# A nanobody against an Acidobacteriota protein-glutamate methylesterase

A leucine on a target helix, approached by CDR1, CDR2 and CDR3 alike, marked the modelled nanobody site on this Acidobacteriota protein-glutamate methylesterase. All structures and binding outcomes here are predictions, with no experimental affinity data behind them.

Target sequence: MAVREAQHNDSVEPGVINIAPAGQQMTVSRSTALKTTIRLSNHPPNMLHVPSVDVLMLSVAEAFRSSAMGIILTGMGSDGALGMKAILDAGGITVGQDAASCTVYGMPRTCAERGILQRVVPLERIPEQVLIATCYRRRA

Starting nanobody: QVQLQESGGGLVQPGGSLRLSCAASGDVDSIDLMGWYRQSPGKQRELVATIYKNGDTFHVYSVKGRFTISRENAKNAWYLQMNSLKPEDTGVYYCHALGLYIPSSWGQGTQVTVSS

Computed backbone of the complex, before any changes:
């Protein structure tokens, strides 16, 4: 699994983790049936979070529909709750970190309290949820 | 619980302007975020701009500086002002109401065509 800081116009590829750069909003858009592209943009100063979890997840819900998975981990406030709702409504999978393993139980608490999360698990079990959802098989 | 109707689309020359309107009815007070999306021929629907109930906005890179999302609370209406239109802006534009306590809702769409 390769990890990189996303660049504007990168393609979304299997096996690659793209990290949103600080200070920019990250969205994805499906430009053809076979290609999904990362877009980075500066944002008006009136948004509390840059990058915003909601903004990213809204774009993911449309680009990937029922193939999307949303995971909310430790964080402050409620950014991500609307994005998770959009992923759920598009038929995607929604997972949150439980209260016991959160350093700050903000975004996962908001999502859990609103009934948006299909699964709530400890932090150490989050990688397992990703493997299950992607049908990843470990080598013996 | 929320019904949406878009209007204001049409045929326009490159460099022209249009203002799209989204009129909402029903449980409008439960809308936490309104979004404009577009679907170009042969592509999936994509986010264009959002406005939160508190007034915070976001516009995607390709439309920043040309499009402005706004709302008029007195009329339960949201707008997308589209300036400096380009042929690649051609598509069906939808508004989308999202709220934590209501089912999400899409309008039926309004066609925007930018061509010479």
């Amino acid at each position: 699994m390769a990890v990189r800081e996303a660049q504007h116009n990168d393609s979304v590829e299997p096996g690659v983790i793209n990290i949103a750069p600080a200070g920019q909003q990250m969205t994805v858009s499906r430009s053809t049936a076979l290609k999904t592209t990362i877009r980075l943009s500066n944002h008006p100063p009136n948004m509390l979070h840059v990058p915003s979890v909601d903004v990213l997840m809204l774009s993911v819900a449309e680009a990937f529909r029922s193939s999307a998975m949303g995971i909310i981990l430790t964080g402050m406030g409620s950014d991500g709750a609307l994005g998770m709702k959009a992923i759920l409504d598009a038929g995607g999978i929604t997972v949150g970190q439980d209260a016991a393993s959160c350093t700050v139980y903000g975004m996962p608490r908001t999502c859990a309290e609103r009934g948006i999360l299909q699964r709530v698990v400890p932090l150490e079990r989050i990688p397992e949820q990703v493997l299950i959802a992607t049908c990843y098989r470990r080598r013996a | 619980q929320v019904q949406l109707q878009e209007s204001g689309g049409g045929l326009v020359q490159p460099g022209g302007s249009l203002r799209l309107s989204c009129a909402a009815s029903g449980d409008v007070d439960s809308i936490d975020l309104m979004g404009w999306y577009r679907q170009s021929p042969g592509k999936q629907r994509e986010l264009v701009a959002t406005i939160y109930k508190n007034g915070d906005t976001f516009h995607v890179y390709s439309v920043k500086g040309r499009f402005t999302i706004s709302r008029e609370n007195a009329k339960n209406a949201w707008y997308l002002q589209m300036n400096s239109l380009k042929p690649e802006d051609t598509g069906v534009y939808y508004c989308h109401a999202l709220g934590l306590y209501i089912p999400s809702s899409w309008g039926q769409g309004t066609q925007v065509t930018v061509s010479s």

Numbering is sequential along each chain, not an antibody scheme, and all mutations are the binder's. Besides that leucine, Leu82, the target offered hydrophobic Leu58, charged Asp54, Glu62, Lys85, Asp89 and Arg114, and a loop carrying Asn46 and Met47.

## Around target Leu58 and Leu82

Step 1, p.Thr50Ser in CDR2, ranked far worse than the starting design. Thr50 had only grazed target Leu58, yet removing its methyl group left no reliable pose. So faint a contact did not explain the size of the loss.

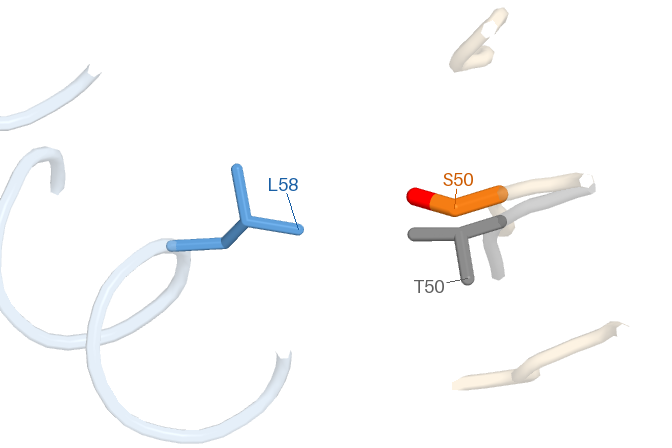
p.Thr50Ser beside target Leu58, with the old side chain gray, the new one orange and target residues blue. Dashes in these pictures mark polar contacts in a single prediction; only those that persist from model to model count as bonds in the text.

Step 2, p.Tyr52Asp + p.Leu98Tyr, was predicted to be very harmful. In CDR2, Tyr52 had rested against target Met47, Asp54 and Leu82 and hydrogen-bonded to Asp54. In CDR3, Leu98 had met target Leu82, Lys85 and Ala86. The variant could not be placed confidently; charge repulsion at 52 or crowding at 98 might have been responsible.

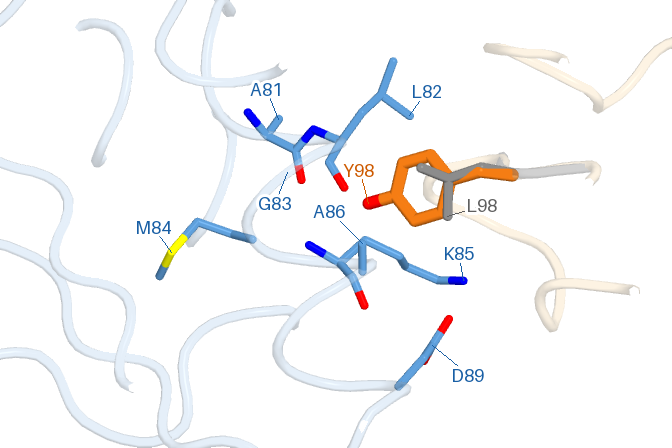
p.Leu98Tyr laid onto the earlier pose, near target Leu82, Lys85 and Ala86.

With step 3, p.Leu33Phe in CDR1, predicted affinity fell sharply. Leu33 had bridged target Leu58 and Leu82, and no dependable pose emerged with phenylalanine. The rigid ring probably did not fit between them.

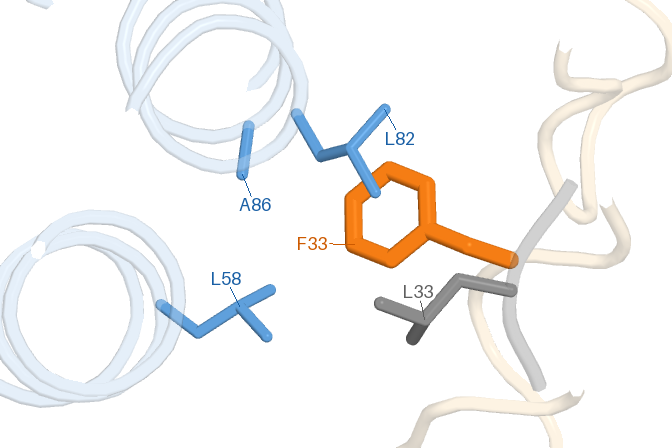
p.Leu33Phe with target Leu58, Leu82 and Ala86.

## CDR2 and the target's Met47 loop

Step 4, p.Asp56Leu, came out behind in the prediction. Leucine touched target Asn46 and Met47 as aspartate had, but the pose shifted and framework Arg45 traded its salt bridge to target Glu62 for a backbone hydrogen bond to target Arg65. Position 56 seemed to prefer a polar group.

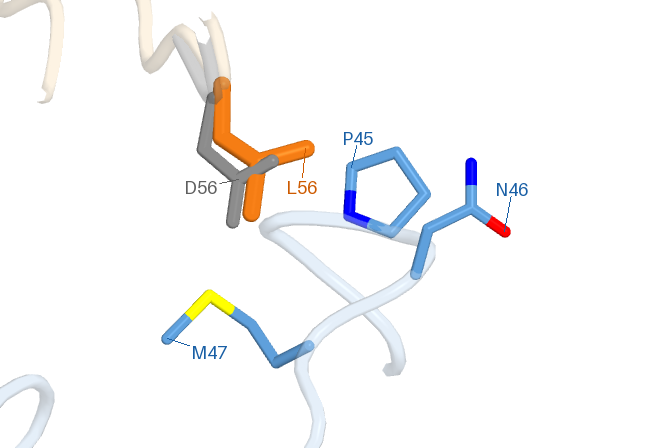
p.Asp56Leu near target Asn46 and Met47, with the old binder laid onto the new pose.

Step 5, p.Asp56Asn + p.Phe58Tyr, was predicted to be harmless but was not kept. In a shifted pose, Asn56 hydrogen-bonded to the backbone of target Pro45, while Tyr58 gave up phenylalanine's contacts with target Gln25, Thr27, His43 and Val55. New contacts between framework Leu47 and target Glu62 may have compensated.

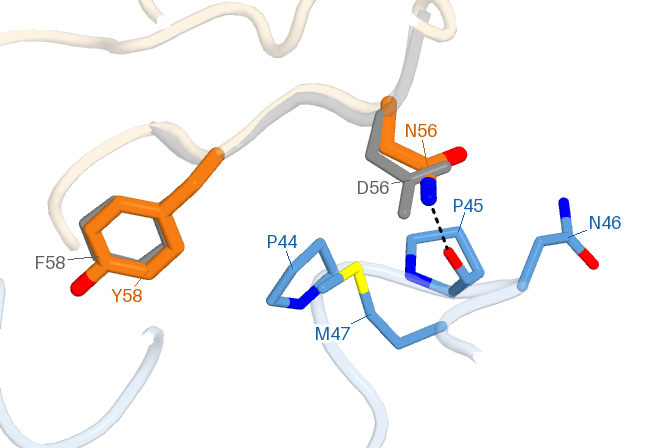
p.Asp56Asn + p.Phe58Tyr near target Pro45, Asn46 and Met47, with the old binder laid onto the new pose.

Step 6, p.Asp56Asn + p.Thr57Asn, ranked better and replaced the start as the current lead. Asn56 hydrogen-bonded to the backbone of target Asn46 and stayed against Met47. Binder position 57, previously scarcely in contact, made a backbone hydrogen bond to target His43, and binder Thr50 settled against target Leu58. Better polar pairing with the loop plausibly helped, though neither mutation was tested alone.

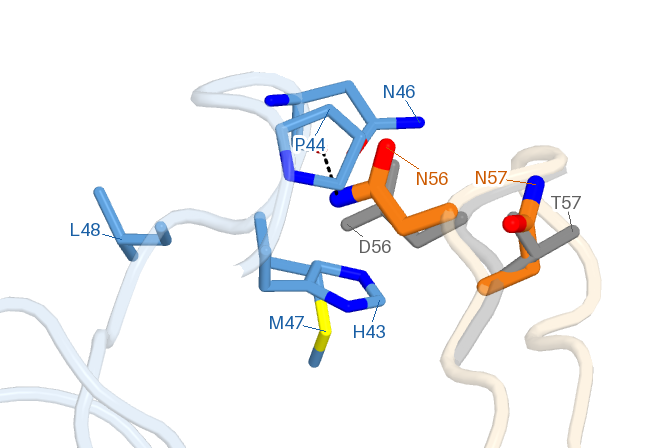
p.Asp56Asn + p.Thr57Asn with target His43, Asn46 and Met47.

## CDR3 along the target helices

Step 7, p.Leu98Trp, was predicted to diminish binding greatly. Leu98 had lain against target Leu82 and Lys85, whereas tryptophan gave no trustworthy pose. The indole was probably too large to sit so close to the helix.

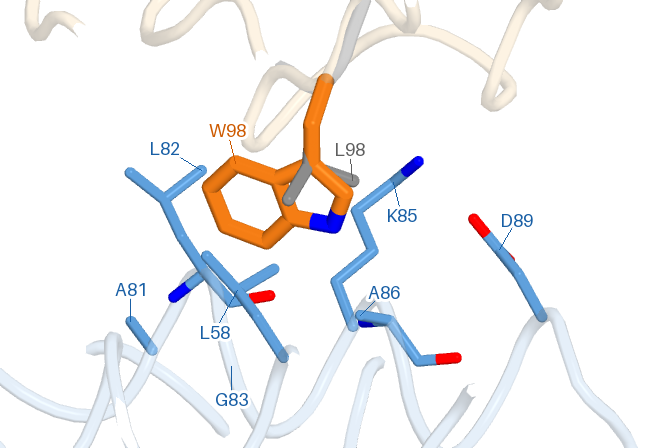
p.Leu98Trp laid onto the earlier pose, near target Leu82, Lys85 and Ala86.

Step 8, p.Leu98Val + p.Pro103Glu, ranked level with the current lead, which stayed. Val98 preserved the contacts with target Leu82 and Lys85, suggesting that a smaller aliphatic group sufficed. Glu103, like the proline, merely brushed target Lys85 and formed no salt bridge.

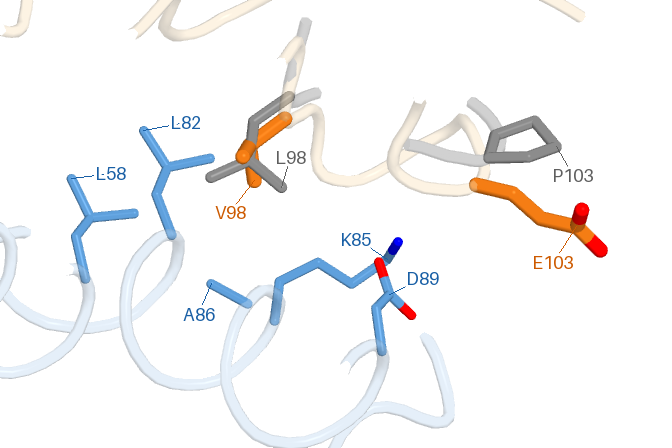
p.Leu98Val + p.Pro103Glu with target Leu82, Lys85 and Asp89.

At step 9, p.Leu100Tyr, predicted affinity rose, and the variant became the current lead. Tyrosine retained leucine's packing against target Ala81, Leu82 and Arg114 and added a hydrogen bond to Arg114. A ring tipped with a hydroxyl apparently suited this boundary between nonpolar and charged surface. Binder Ser104 also gained a backbone hydrogen bond to target Asp89.

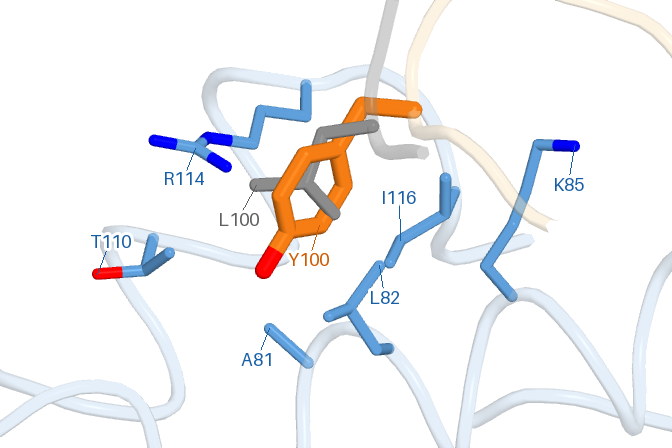
p.Leu100Tyr with target Ala81, Leu82 and Arg114.

## Across the CDR2 and CDR3 contacts

Step 10, p.Tyr52Phe + p.Asn56Ser, left predicted affinity about unchanged and was not adopted. Phe52 still met target Met47, Asp54 and Leu82 but lost the hydrogen bond to Asp54, while Ser56 bonded to the backbone of target Asn46. Either the tyrosine hydroxyl mattered little or serine made up for it.

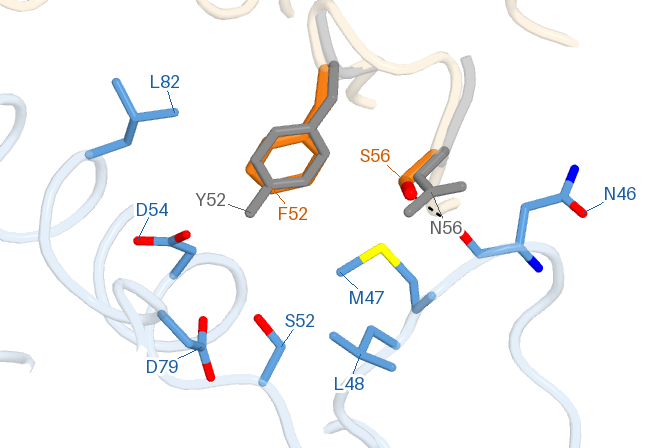
p.Tyr52Phe + p.Asn56Ser with target Asn46, Met47, Asp54 and Leu82.

Step 11, p.His59Tyr + p.Leu98Phe, ranked far worse and yielded no reliable pose. His59 had only skimmed target Ser41 and His43, whereas Leu98 had nestled against target Leu82, Lys85 and Ala86. Another aromatic at 98 pointed to crowding, although Tyr59 could have contributed.

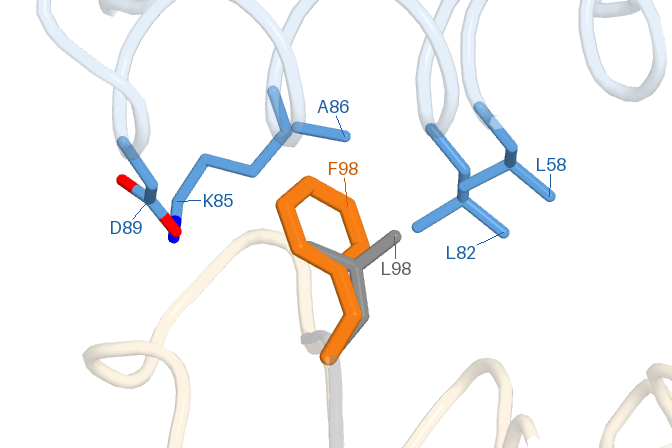
p.Leu98Phe laid onto the earlier pose, near target Leu82, Lys85 and Ala86.

Step 12, p.Asn56Val + p.Gly99Glu, came out far behind in the prediction. Val56 held on to target Met47 but not Asn46, and Glu99 lost glycine's backbone hydrogen bond to target Lys85 without forming a salt bridge. Binder Ser104 also lost side-chain contact with target Asp89. The two mutations' effects could not be separated.

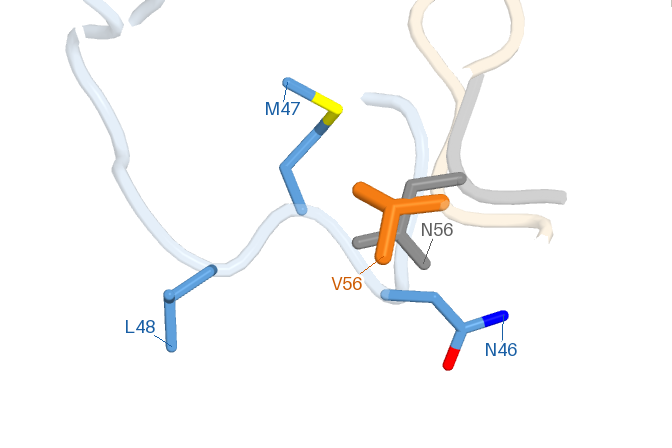
p.Asn56Val with target Asn46, Met47 and Leu48.

Step 13, p.Phe58Tyr + p.Tyr100Leu, was predicted to be strongly harmful. The ring at 58 left target Gln25, Thr27 and Val55 for His43, and Leu100 kept target Ala81 but lost Leu82 and Arg114. Undoing step 9 probably explained part of the loss, and the added hydroxyl at 58 again seemed to dislodge that ring.

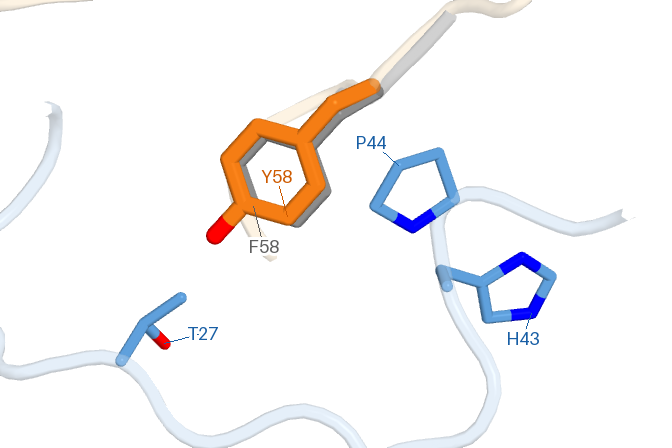
p.Phe58Tyr near target Thr27, His43 and Pro44, with the old binder laid onto the new pose.

Step 14, p.Gly99Gln, ranked about the same as the current lead and was not retained. The backbone hydrogen bond to target Lys85 survived, so that contact did not require glycine.

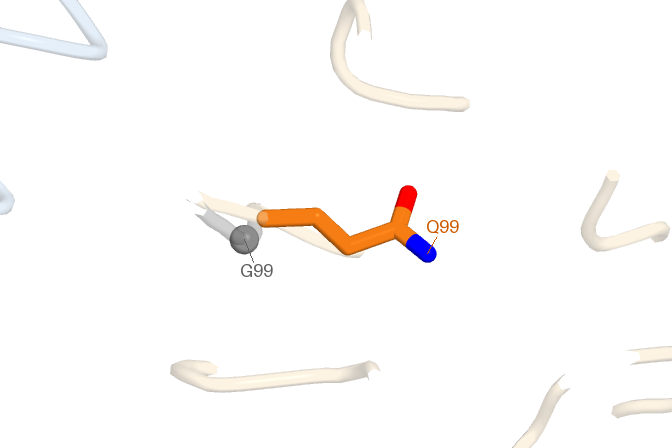
p.Gly99Gln, with no target residue close enough to be drawn.

Step 15, p.Tyr100Leu + p.Tyr101Asp, came out even in the prediction, leaving the current lead in place. Leu100 maintained the packing but lost the hydrogen bond to target Arg114. Asp101 formed a salt bridge with that arginine, which Tyr101 had hardly reached, and this plausibly offset the loss.

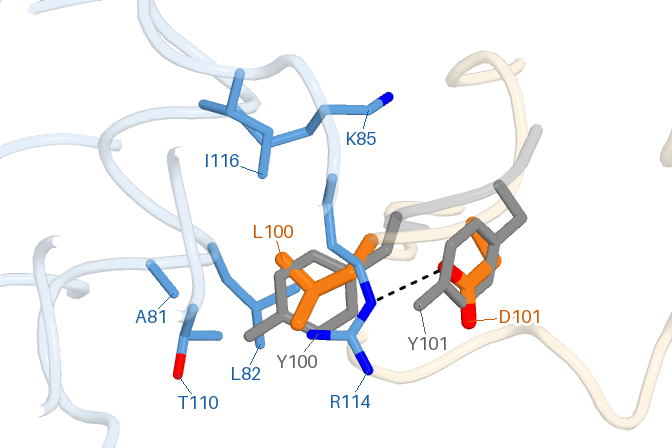
p.Tyr100Leu + p.Tyr101Asp with target Ala81, Leu82 and Arg114.

Step 16, p.Tyr52Trp, was predicted to be neutral and was not carried forward. Tryptophan still lay against target Met47 and hydrogen-bonded to Asp54, while touching target Val55 instead of Leu82. This position appeared to have room for a larger ring.

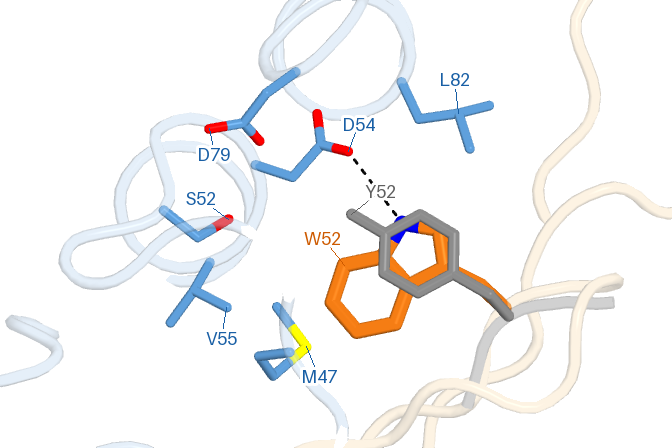
p.Tyr52Trp with target Met47, Asp54 and Val55.

With step 17, p.Ser104Gly, predicted affinity held steady, and the current lead remained. Serine's side-chain contacts with target Asp89 disappeared, but the backbone hydrogen bond persisted and seemed to be enough.

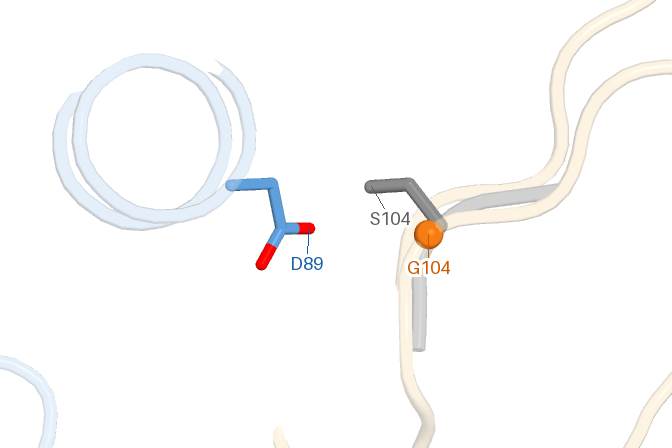
p.Ser104Gly beside target Asp89.

Step 18, p.Phe58Lys, ranked far worse. Phe58 had covered target Gln25, Thr27 and Val55, and the lysine variant found no convincing pose. A flexible, charged chain was probably a poor substitute for a flat ring on this uncharged patch.

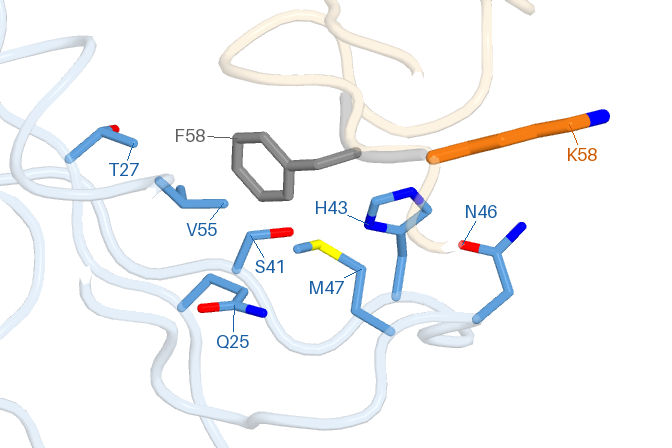
p.Phe58Lys laid onto the earlier pose, near target Gln25, Thr27 and Val55.

## The whole interface

The best design carried p.Asp56Asn + p.Thr57Asn + p.Leu100Tyr. It ranked far better than the start, and its interface was predicted with moderate confidence.

Final nanobody: QVQLQESGGGLVQPGGSLRLSCAASGDVDSIDLMGWYRQSPGKQRELVATIYKNGNNFHVYSVKGRFTISRENAKNAWYLQMNSLKPEDTGVYYCHALGYYIPSSWGQGTQVTVSS

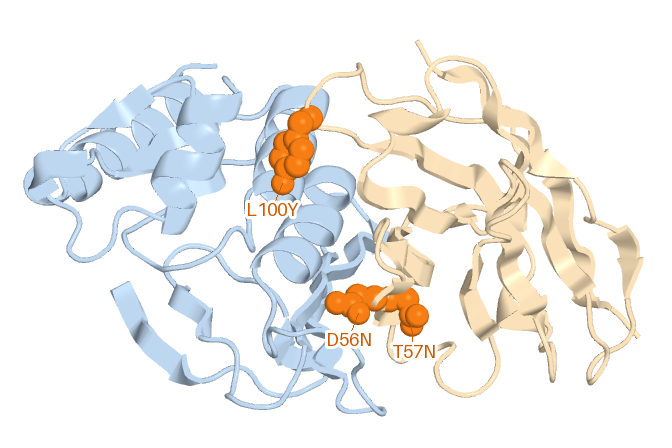
The final complex, with the target pale blue, the binder pale orange and its changed side chains Asn56, Asn57 and Tyr100 as orange spheres.

Around target Leu58 and Leu82, the predictions favored compact binder side chains: Leu33, Thr50, and leucine or valine at 98. In CDR2 they favored an aromatic at 52, phenylalanine at 58, and a small polar residue at 56, together with Asn57, facing the target loop. Target Arg114 was best met by a polar partner, binder Tyr100 or apparently Asp101. Binder positions 99 and 104 reached target Lys85 and Asp89 through their backbones and tolerated some side-chain change.

The predictions argued against phenylalanine at 33, serine at 50, leucine at 56, lysine at 58 and tryptophan at 98. Less certainly, because they appeared only in paired mutations, other aromatics at 98, Asp52, Val56, Tyr58, Tyr59 and Glu99 also looked like binder residues to avoid.